Engineer: An arginine sits on a strand of our target, a DUF4265 domain-containing protein from Xanthomonas, on a surface it shares with tyrosines and glutamates.

The target sequence is: MTVKYAVVKVSFVCENGQIERMSGISLGEMSYKLDNSPFYFYGISFGDTFKVCENGGDLVFDGVIARSGHSTYRVRIPAGKGYDFFLEHWGSLQDLGCTYEGSDVGPQRLYAIDVPPNADIYRVYELLEQGEKSDVWVFEEGHYFSSD

The starting minibinder is: GISMEKVEKILELGRQGKWEEVKEEISKLSDDEAKSMIMILRALVAELEKNESPENEEMAYTAVKIIKALRRKLK

Co-folded model of the target and the binder:
């Protein structure tokens, strides 16, 4: 029997009660690999393996099982700016191997930044700080992976 | 916890761009107060981002900057 990968939505309950629904790839045995970079939920990154519990037919995040080595940051561009403005400043992060999720049509122009395990995360952080000091964006850390 | 009066004071200072005063007020907070304020501000940002307006965008942007300052204090 071939193991099938199923992409499902999982509810992640934030400390403030807000629910972020993200994509998980089933690994079997109620374990999943995160297939999104989180916009609001803290403490987990793209590719991390996690477990769930069932609540009323919904799958709910119930803890991290294993780390992928990815880290997560978020950037918000200033009010009145759009997607083209983000793209003008994104290139140096992309060059370091980062990817992003987000939309220029959202109310706050929020972008989730994925930092893969082989990227120079200290340089990524420097670029994020440089952008903030230059009023290009404000950023925050969603999850920083530390091997030790 | 933290009193909402302290939260509102620091938010207003940030809205006015008085970042040196924000830093000073944050330095006076206990670790418990700072952690509580982070949770309150995260909830505020999420709510503001559901209800688009120029005012909400500015406040969410301000709140995120304050969250970052609070996290630096705790580290």
């Amino acid at each position: 029997m071939t193991v099938k990968y199923a992409v499902v939505k999982v509810s992640f309950v934030c400390e403030n009660g807000q629910i972020e629904r993200m994509s998980g790839i089933s690994l079997g045995e109620m374990s999943y690999k995160l297939d999104n970079s989180p916009f609001y939920f803290y403490g987990i990154s793209f590719g991390d393996t996690f477990k769930v519990c069932e609540n009323g037919g919904d799958l709910v995040f119930d803890g991290v099982i294993a780390r992928s080595g990815h880290s997560t940051y978020r950037v918000r561009i200033p009010a009145g700016k759009g997607y083209d403005f983000f793209l003008e400043h994104w290139g140096s992060l992309q060059d370091l191997g980062c990817t992003y999720e987000g939309s220029d049509v959202g109310p706050q122009r929020l972008y989730a930044i994925d930092v893969p395990p082989n990227a120079d995360i200290y340089r990524v952080y420097e670029l994020l700080e440089q952008g903030e000091k230059s009023d290009v964006w404000v950023f925050e850390e969603g999850h920083y992976f530390s091997s030790d | 916890g933290i009193s909402m009066e302290k939260v509102e004071k620091i938010l207003e200072l940030g809205r006015q761009g008085k970042w040196e005063e924000v830093k000073e007020e944050i330095s006076k907070l206990s670790d418990d107060e700072a952690k509580s304020m982070i949770m309150i501000l995260r909830a505020l940002v999420a709510e503001l981002e559901k209800n688009e307006s120029p005012e909400n965008e500015e406040m969410a942007y301000t709140a995120v900057k304050i969250i970052k300052a609070l996290r630096r204090k705790l580290k």

Analyst: Every structure and binding outcome here comes from computation, and nothing has been measured. The starting design cannot be placed on the target with confidence.

Engineer: True or false: E49D, in the binder's third helix, strengthens predicted binding.

Analyst: True, by a large margin, and this candidate becomes the incumbent. D49 forms a salt bridge with target R76, hydrogen-bonds to target Y40, and rests against that tyrosine and P107. Aspartate keeps glutamate's charge on a shorter side chain, which probably suits the distance to these partners.

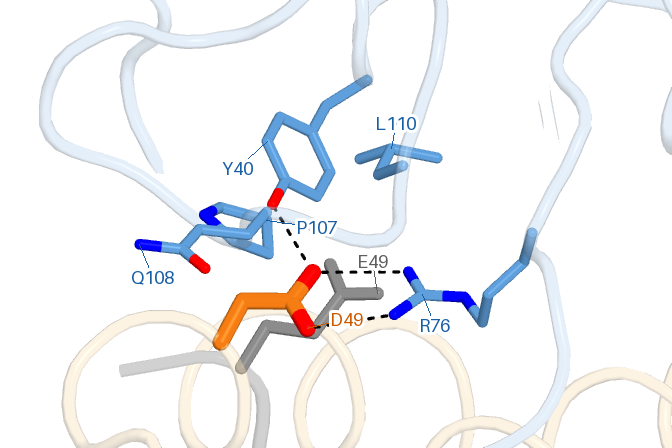
E49D beside target Y40, R76 and P107, with the old side chain gray, the new one orange and target residues blue. Dashes in these pictures mark polar contacts in a single prediction; only those that persist from model to model count as bonds in the text.

Engineer: Does R42H, in the same helix, improve binding?

Analyst: No, it is predicted to be roughly neutral, so R42 stays. Both side chains touch and hydrogen-bond to target Y42. Histidine adds a hydrogen bond to target E140, with no evident benefit.

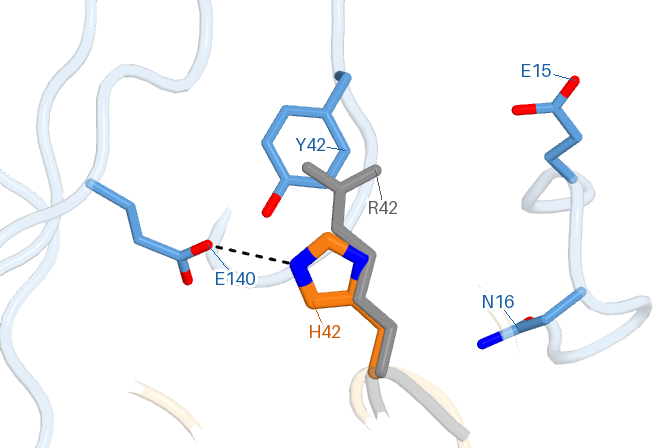
R42H with target Y42 and E140.

Engineer: What would you expect from A46M, one turn along?

Analyst: Expect stronger binding, probably, and M46 is carried forward. Alanine reaches only target Y40, while methionine also lies against Q18. The longer, flexible side chain seems to cover surface that a methyl group leaves open.

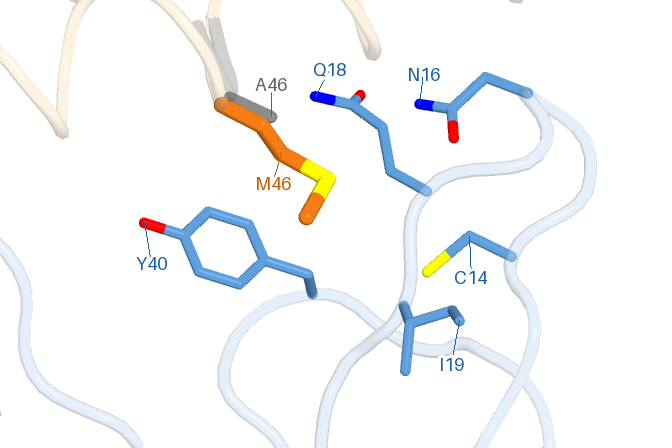
A46M with target Q18 and Y40.

Engineer: True or false: R42H strengthens binding on this background.

Analyst: True, predicted binding improves, and H42 joins the incumbent. Arginine engages only target Y42, whereas histidine nestles against C14, Y40 and Y42 and hydrogen-bonds to N16. Binder M46 now reaches target C14, and new hydrogen bonds link the binder's A43 backbone to target Q18 and binder R71 to target Y42. Only M46 distinguishes this from the earlier R42H candidate, so the two positions appear to cooperate.

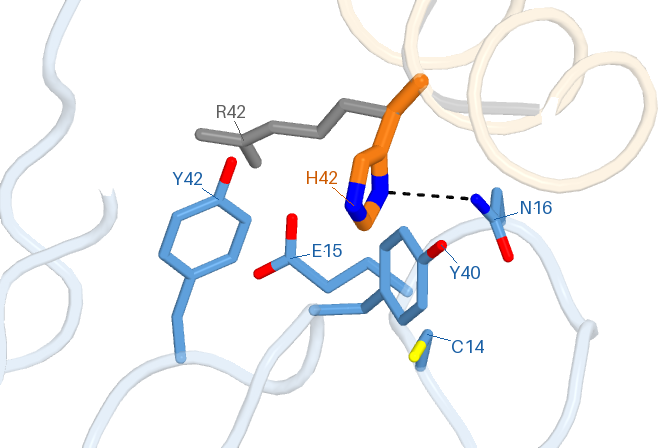
R42H with target C14, N16, Y40 and Y42.

Engineer: Does M46A/E47Q/R71K improve binding?

Analyst: No, it makes predicted binding worse, and the incumbent stands. A46 keeps target Q18 but loses C14 and Y40, and Q47 gives up a faint contact with Q18. In the fourth helix, K71 trades the hydrogen bond to target Y42 for a salt bridge with E140. Binder H42 also leaves target C14, N16 and Y40, bonding to Y42 and E140 instead. Losing methionine is a plausible cause, but this candidate cannot separate the substitutions.

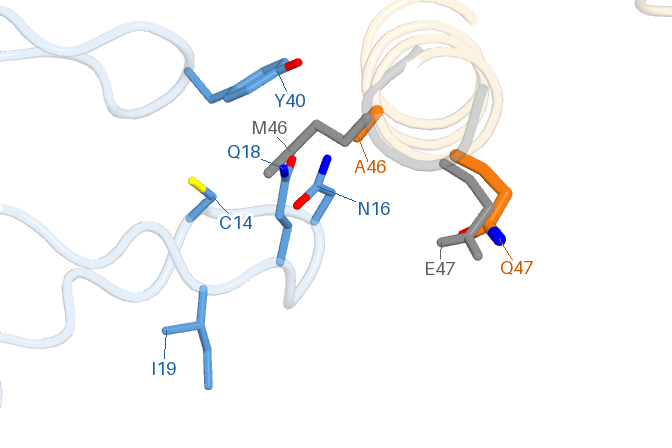
M46A/E47Q with target C14, Q18 and Y40.

Engineer: What would you expect from E47D/E57I/Y61M?

Analyst: Expect stronger binding, and all three are kept. D47 grazes target Q18, as the glutamate does. In the fourth helix, I57 stays against target A79 and R109 without the salt bridge to R109, while M61 retains target R76, I77, P78 and V138 but loses W137. Binder R71 now leans on target Y42 without hydrogen bonding. These contacts don't explain the gain, and no single substitution can take the credit.

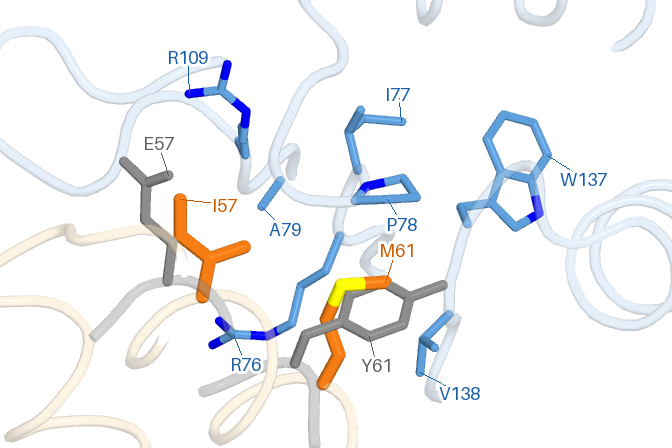
E57I/Y61M with target R76, P78, A79, R109, W137 and V138.

Engineer: True or false: A60R, in the fourth helix, strengthens binding.

Analyst: False; predicted binding gets far weaker, so A60 stays. Alanine just brushes target R76. Arginine presses against it and hydrogen-bonds to the target's Q108 backbone, and the binder shifts position. Extra bulk and positive charge beside R76 probably outweigh the new bond.

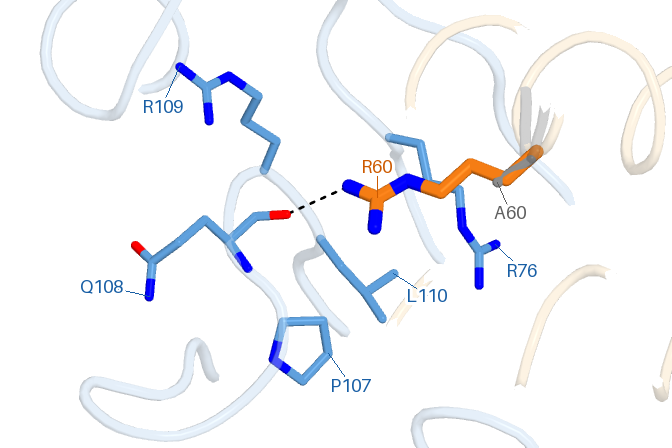
A60R with target R76 and Q108.

Engineer: Does D49L improve binding?

Analyst: No, the prediction is far worse, and D49 is retained. Leucine is branched like aspartate, but it can form neither the salt bridge to target R76 nor the hydrogen bond to Y40. No reliable binding arrangement emerges, which suggests that those polar contacts anchor the interface.

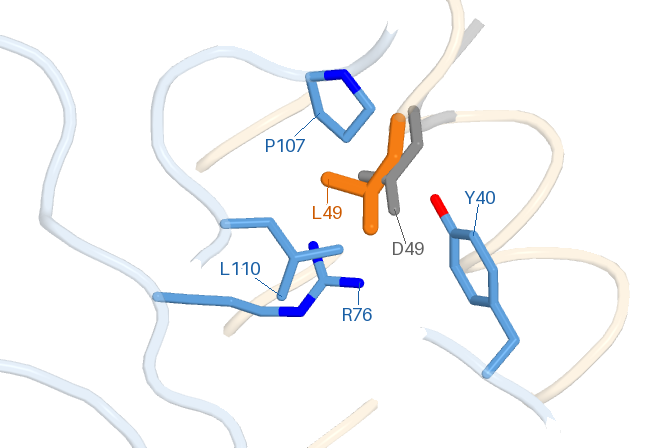
D49L laid onto the earlier design's pose, with target Y40, R76 and P107.

Engineer: What would you expect from V45G, in the third helix?

Analyst: Expect roughly unchanged binding, so the incumbent holds. Valine only skims target Y40 and R76, and glycine still skims R76. This side chain apparently contributes little to the interface.

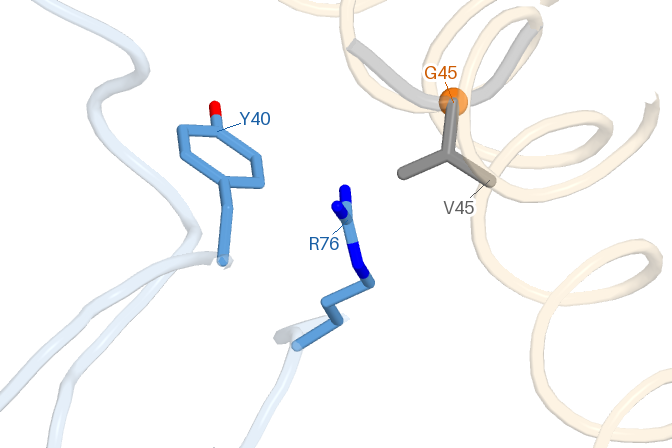
V45G with target Y40 and R76.

Engineer: True or false: E52R, in the loop between these helices, strengthens binding.

Analyst: False; predicted binding is essentially unchanged, and E52 stays. Glutamate lies against target P107 and Q108 and hydrogen-bonds to the backbone of Q108 and R109. Arginine bonds to target S103 instead, and binder D49 loses touch with target P107. The new contact may offset the losses, or the loop may matter little.

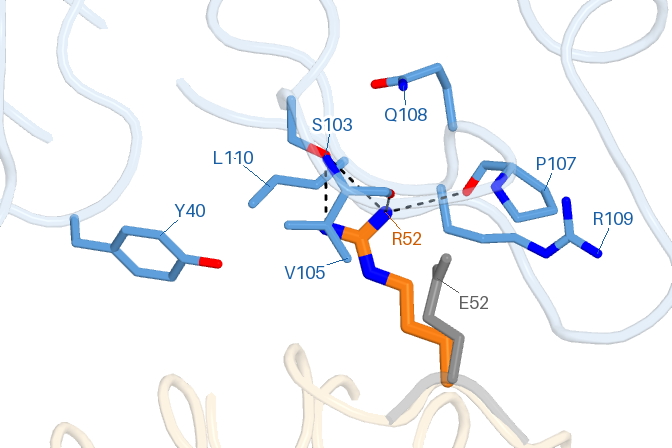
E52R with target S103, P107, Q108 and R109.

Engineer: Does K68L, in the fourth helix, improve binding?

Analyst: No, computed binding is much worse, and the candidate is dropped. Lysine makes a salt bridge with target E132, hydrogen-bonds to the F139 backbone and lies along F139 and E140. Leucine scarcely reaches F139, and the binder's A43 backbone also loses its bond to target Q18. This acidic patch seems to need a long side chain with a positive tip.

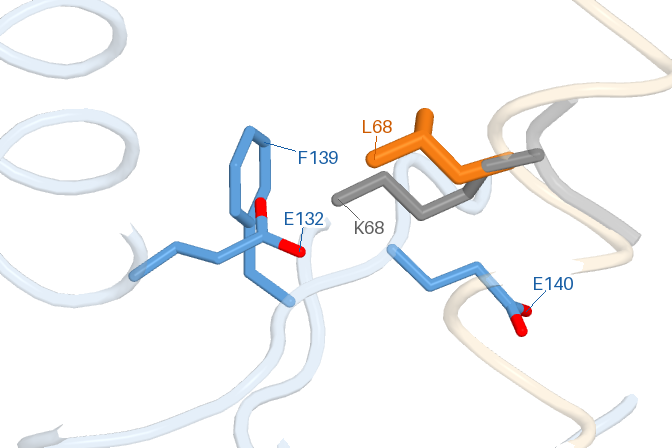
K68L with target E132, F139 and E140.

Engineer: What would you expect from M46F/I57L/R71K?

Analyst: Expect far weaker binding, so none is kept. F46 touches target Q18 and Y40 but misses C14, L57 keeps the same partners as isoleucine, and K71 only grazes target Y42. Binder H42 loses its packing and backbone hydrogen bond with target Y40, and binder A43 its bond to target Q18. The rigid phenyl ring may disturb its neighbours, though its effect is not isolated.

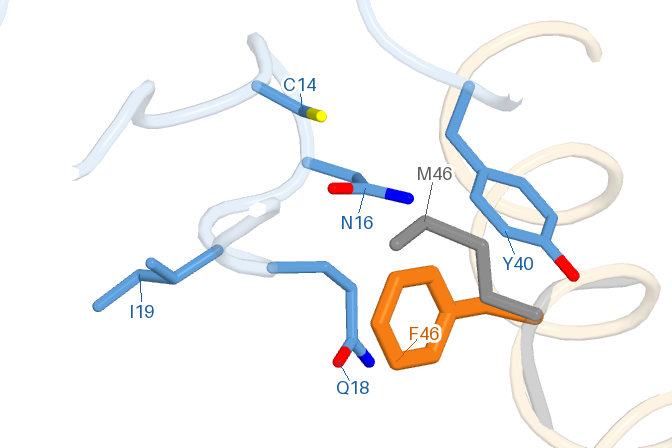
M46F with target C14, Q18 and Y40.

Engineer: True or false: E52K strengthens binding.

Analyst: False; modelled binding is about the same, and the incumbent remains. Lysine replaces glutamate's contacts with a hydrogen bond to the target's V105 backbone and packing against R109. Binder D49 again loses target P107. As with arginine, reversing the charge here seems tolerated.

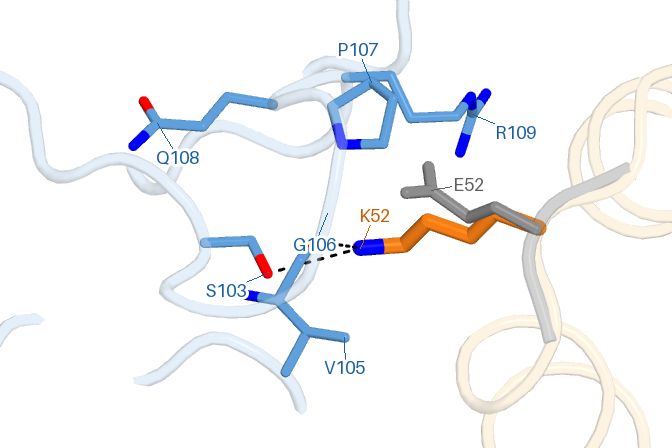
E52K with target V105, P107 and R109.

Engineer: Does M61L improve binding?

Analyst: No, it is roughly neutral in the prediction, so M61 stays. Leucine loses target I77 but still covers R76, P78 and V138. Either hydrophobic side chain appears adequate for this patch.

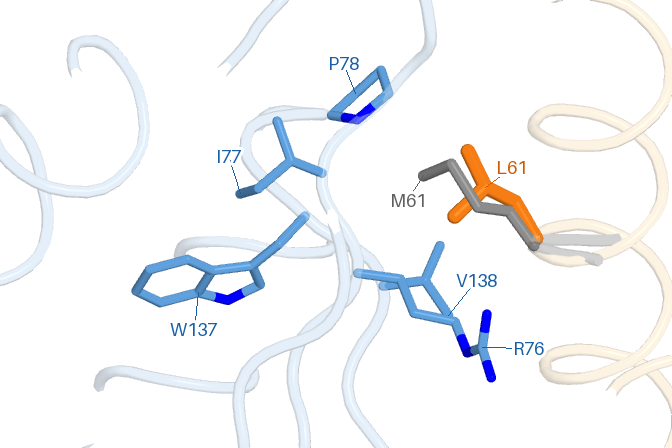
M61L with target R76, I77, P78 and V138.

Engineer: What would you expect from E52M?

Analyst: Expect little change in binding, and E52 is retained. Methionine touches only target P107, which binder D49 again lets go. The loop residue's hydrogen bonds vanish without replacement, suggesting that they contribute little overall.

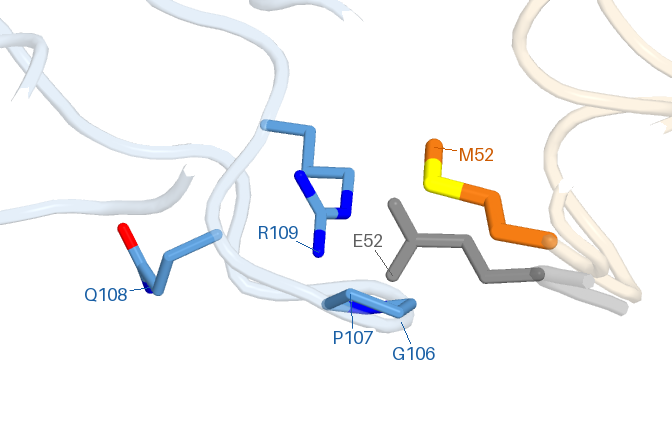
E52M with target P107, Q108 and R109.

Engineer: True or false: A43K, in the third helix, strengthens binding.

Analyst: False; predicted binding hardly moves, so A43 stays. Both residues rest on target N16 and bond to Q18 through their own backbone, which needs no particular side chain. Binder K50 gains a hydrogen bond to target Q18, without apparent advantage.

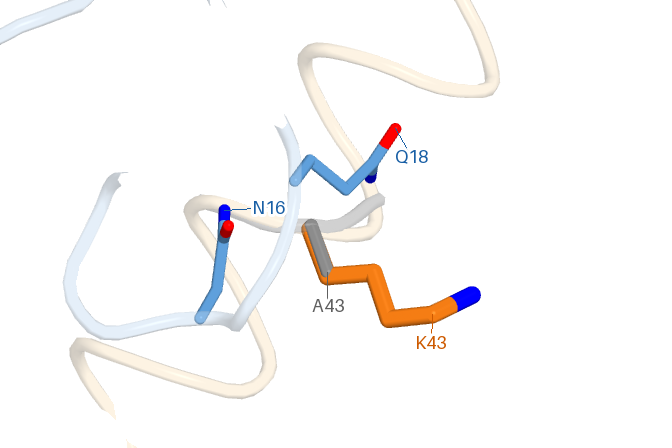
A43K with target N16 and Q18.

Engineer: Does M46A alone improve binding?

Analyst: No, it weakens predicted binding, and M46 stays. Alanine loses target C14 and Y40 and hardly reaches Q18. Binder H42 rearranges too: it loses target C14 and its bond to the Y40 backbone, bonds to N16 through its backbone instead of its side chain, and gains packing against N16 and a bond to Y42. Methionine therefore seems both to fill space and to help seat the histidine.

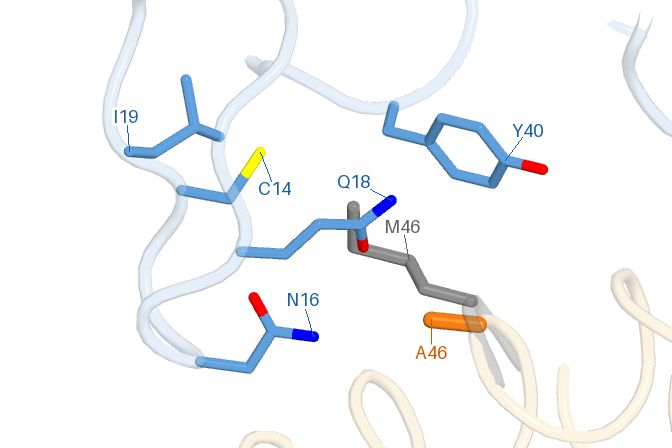
M46A with target C14, N16, Q18 and Y40.

Engineer: Which design comes out best overall?

Analyst: The incumbent, carrying R42H/A46M/E47D/D49 in place of E49/E57I/Y61M, has a confidently modelled interface and is predicted to bind far better than the start.

Its sequence is: GISMEKVEKILELGRQGKWEEVKEEISKLSDDEAKSMIMILHALVMDLDKNESPENIEMAMTAVKIIKALRRKLK

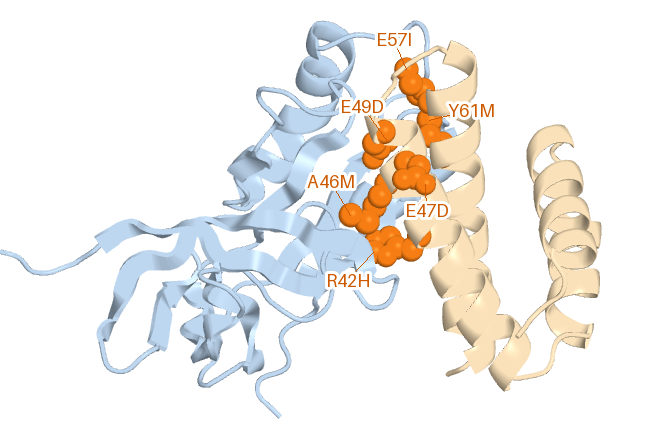
The whole final complex, with the target pale blue, the binder pale orange and side chains that differ from the start as orange spheres.

Engineer: So what does this target want from a binder?

Analyst: The predictions favor a short acid at binder position 49, facing target R76 and Y40, and a lysine at 68, reaching target E132 and the F139 backbone. They favor a flexible methionine at 46 together with histidine at 42, covering the target surface around C14, N16, Q18 and Y40. Methionine or leucine at 61 suits the patch by target P78 and V138, while binder positions 43, 45 and 52 tolerate the substitutions tried.

They disfavor leucine in place of either charged anchor, alanine at 46, and arginine at 60, next to the target's own R76. Phenylalanine at 46 and lysine at 71 are also suspect, though each appears only alongside other substitutions.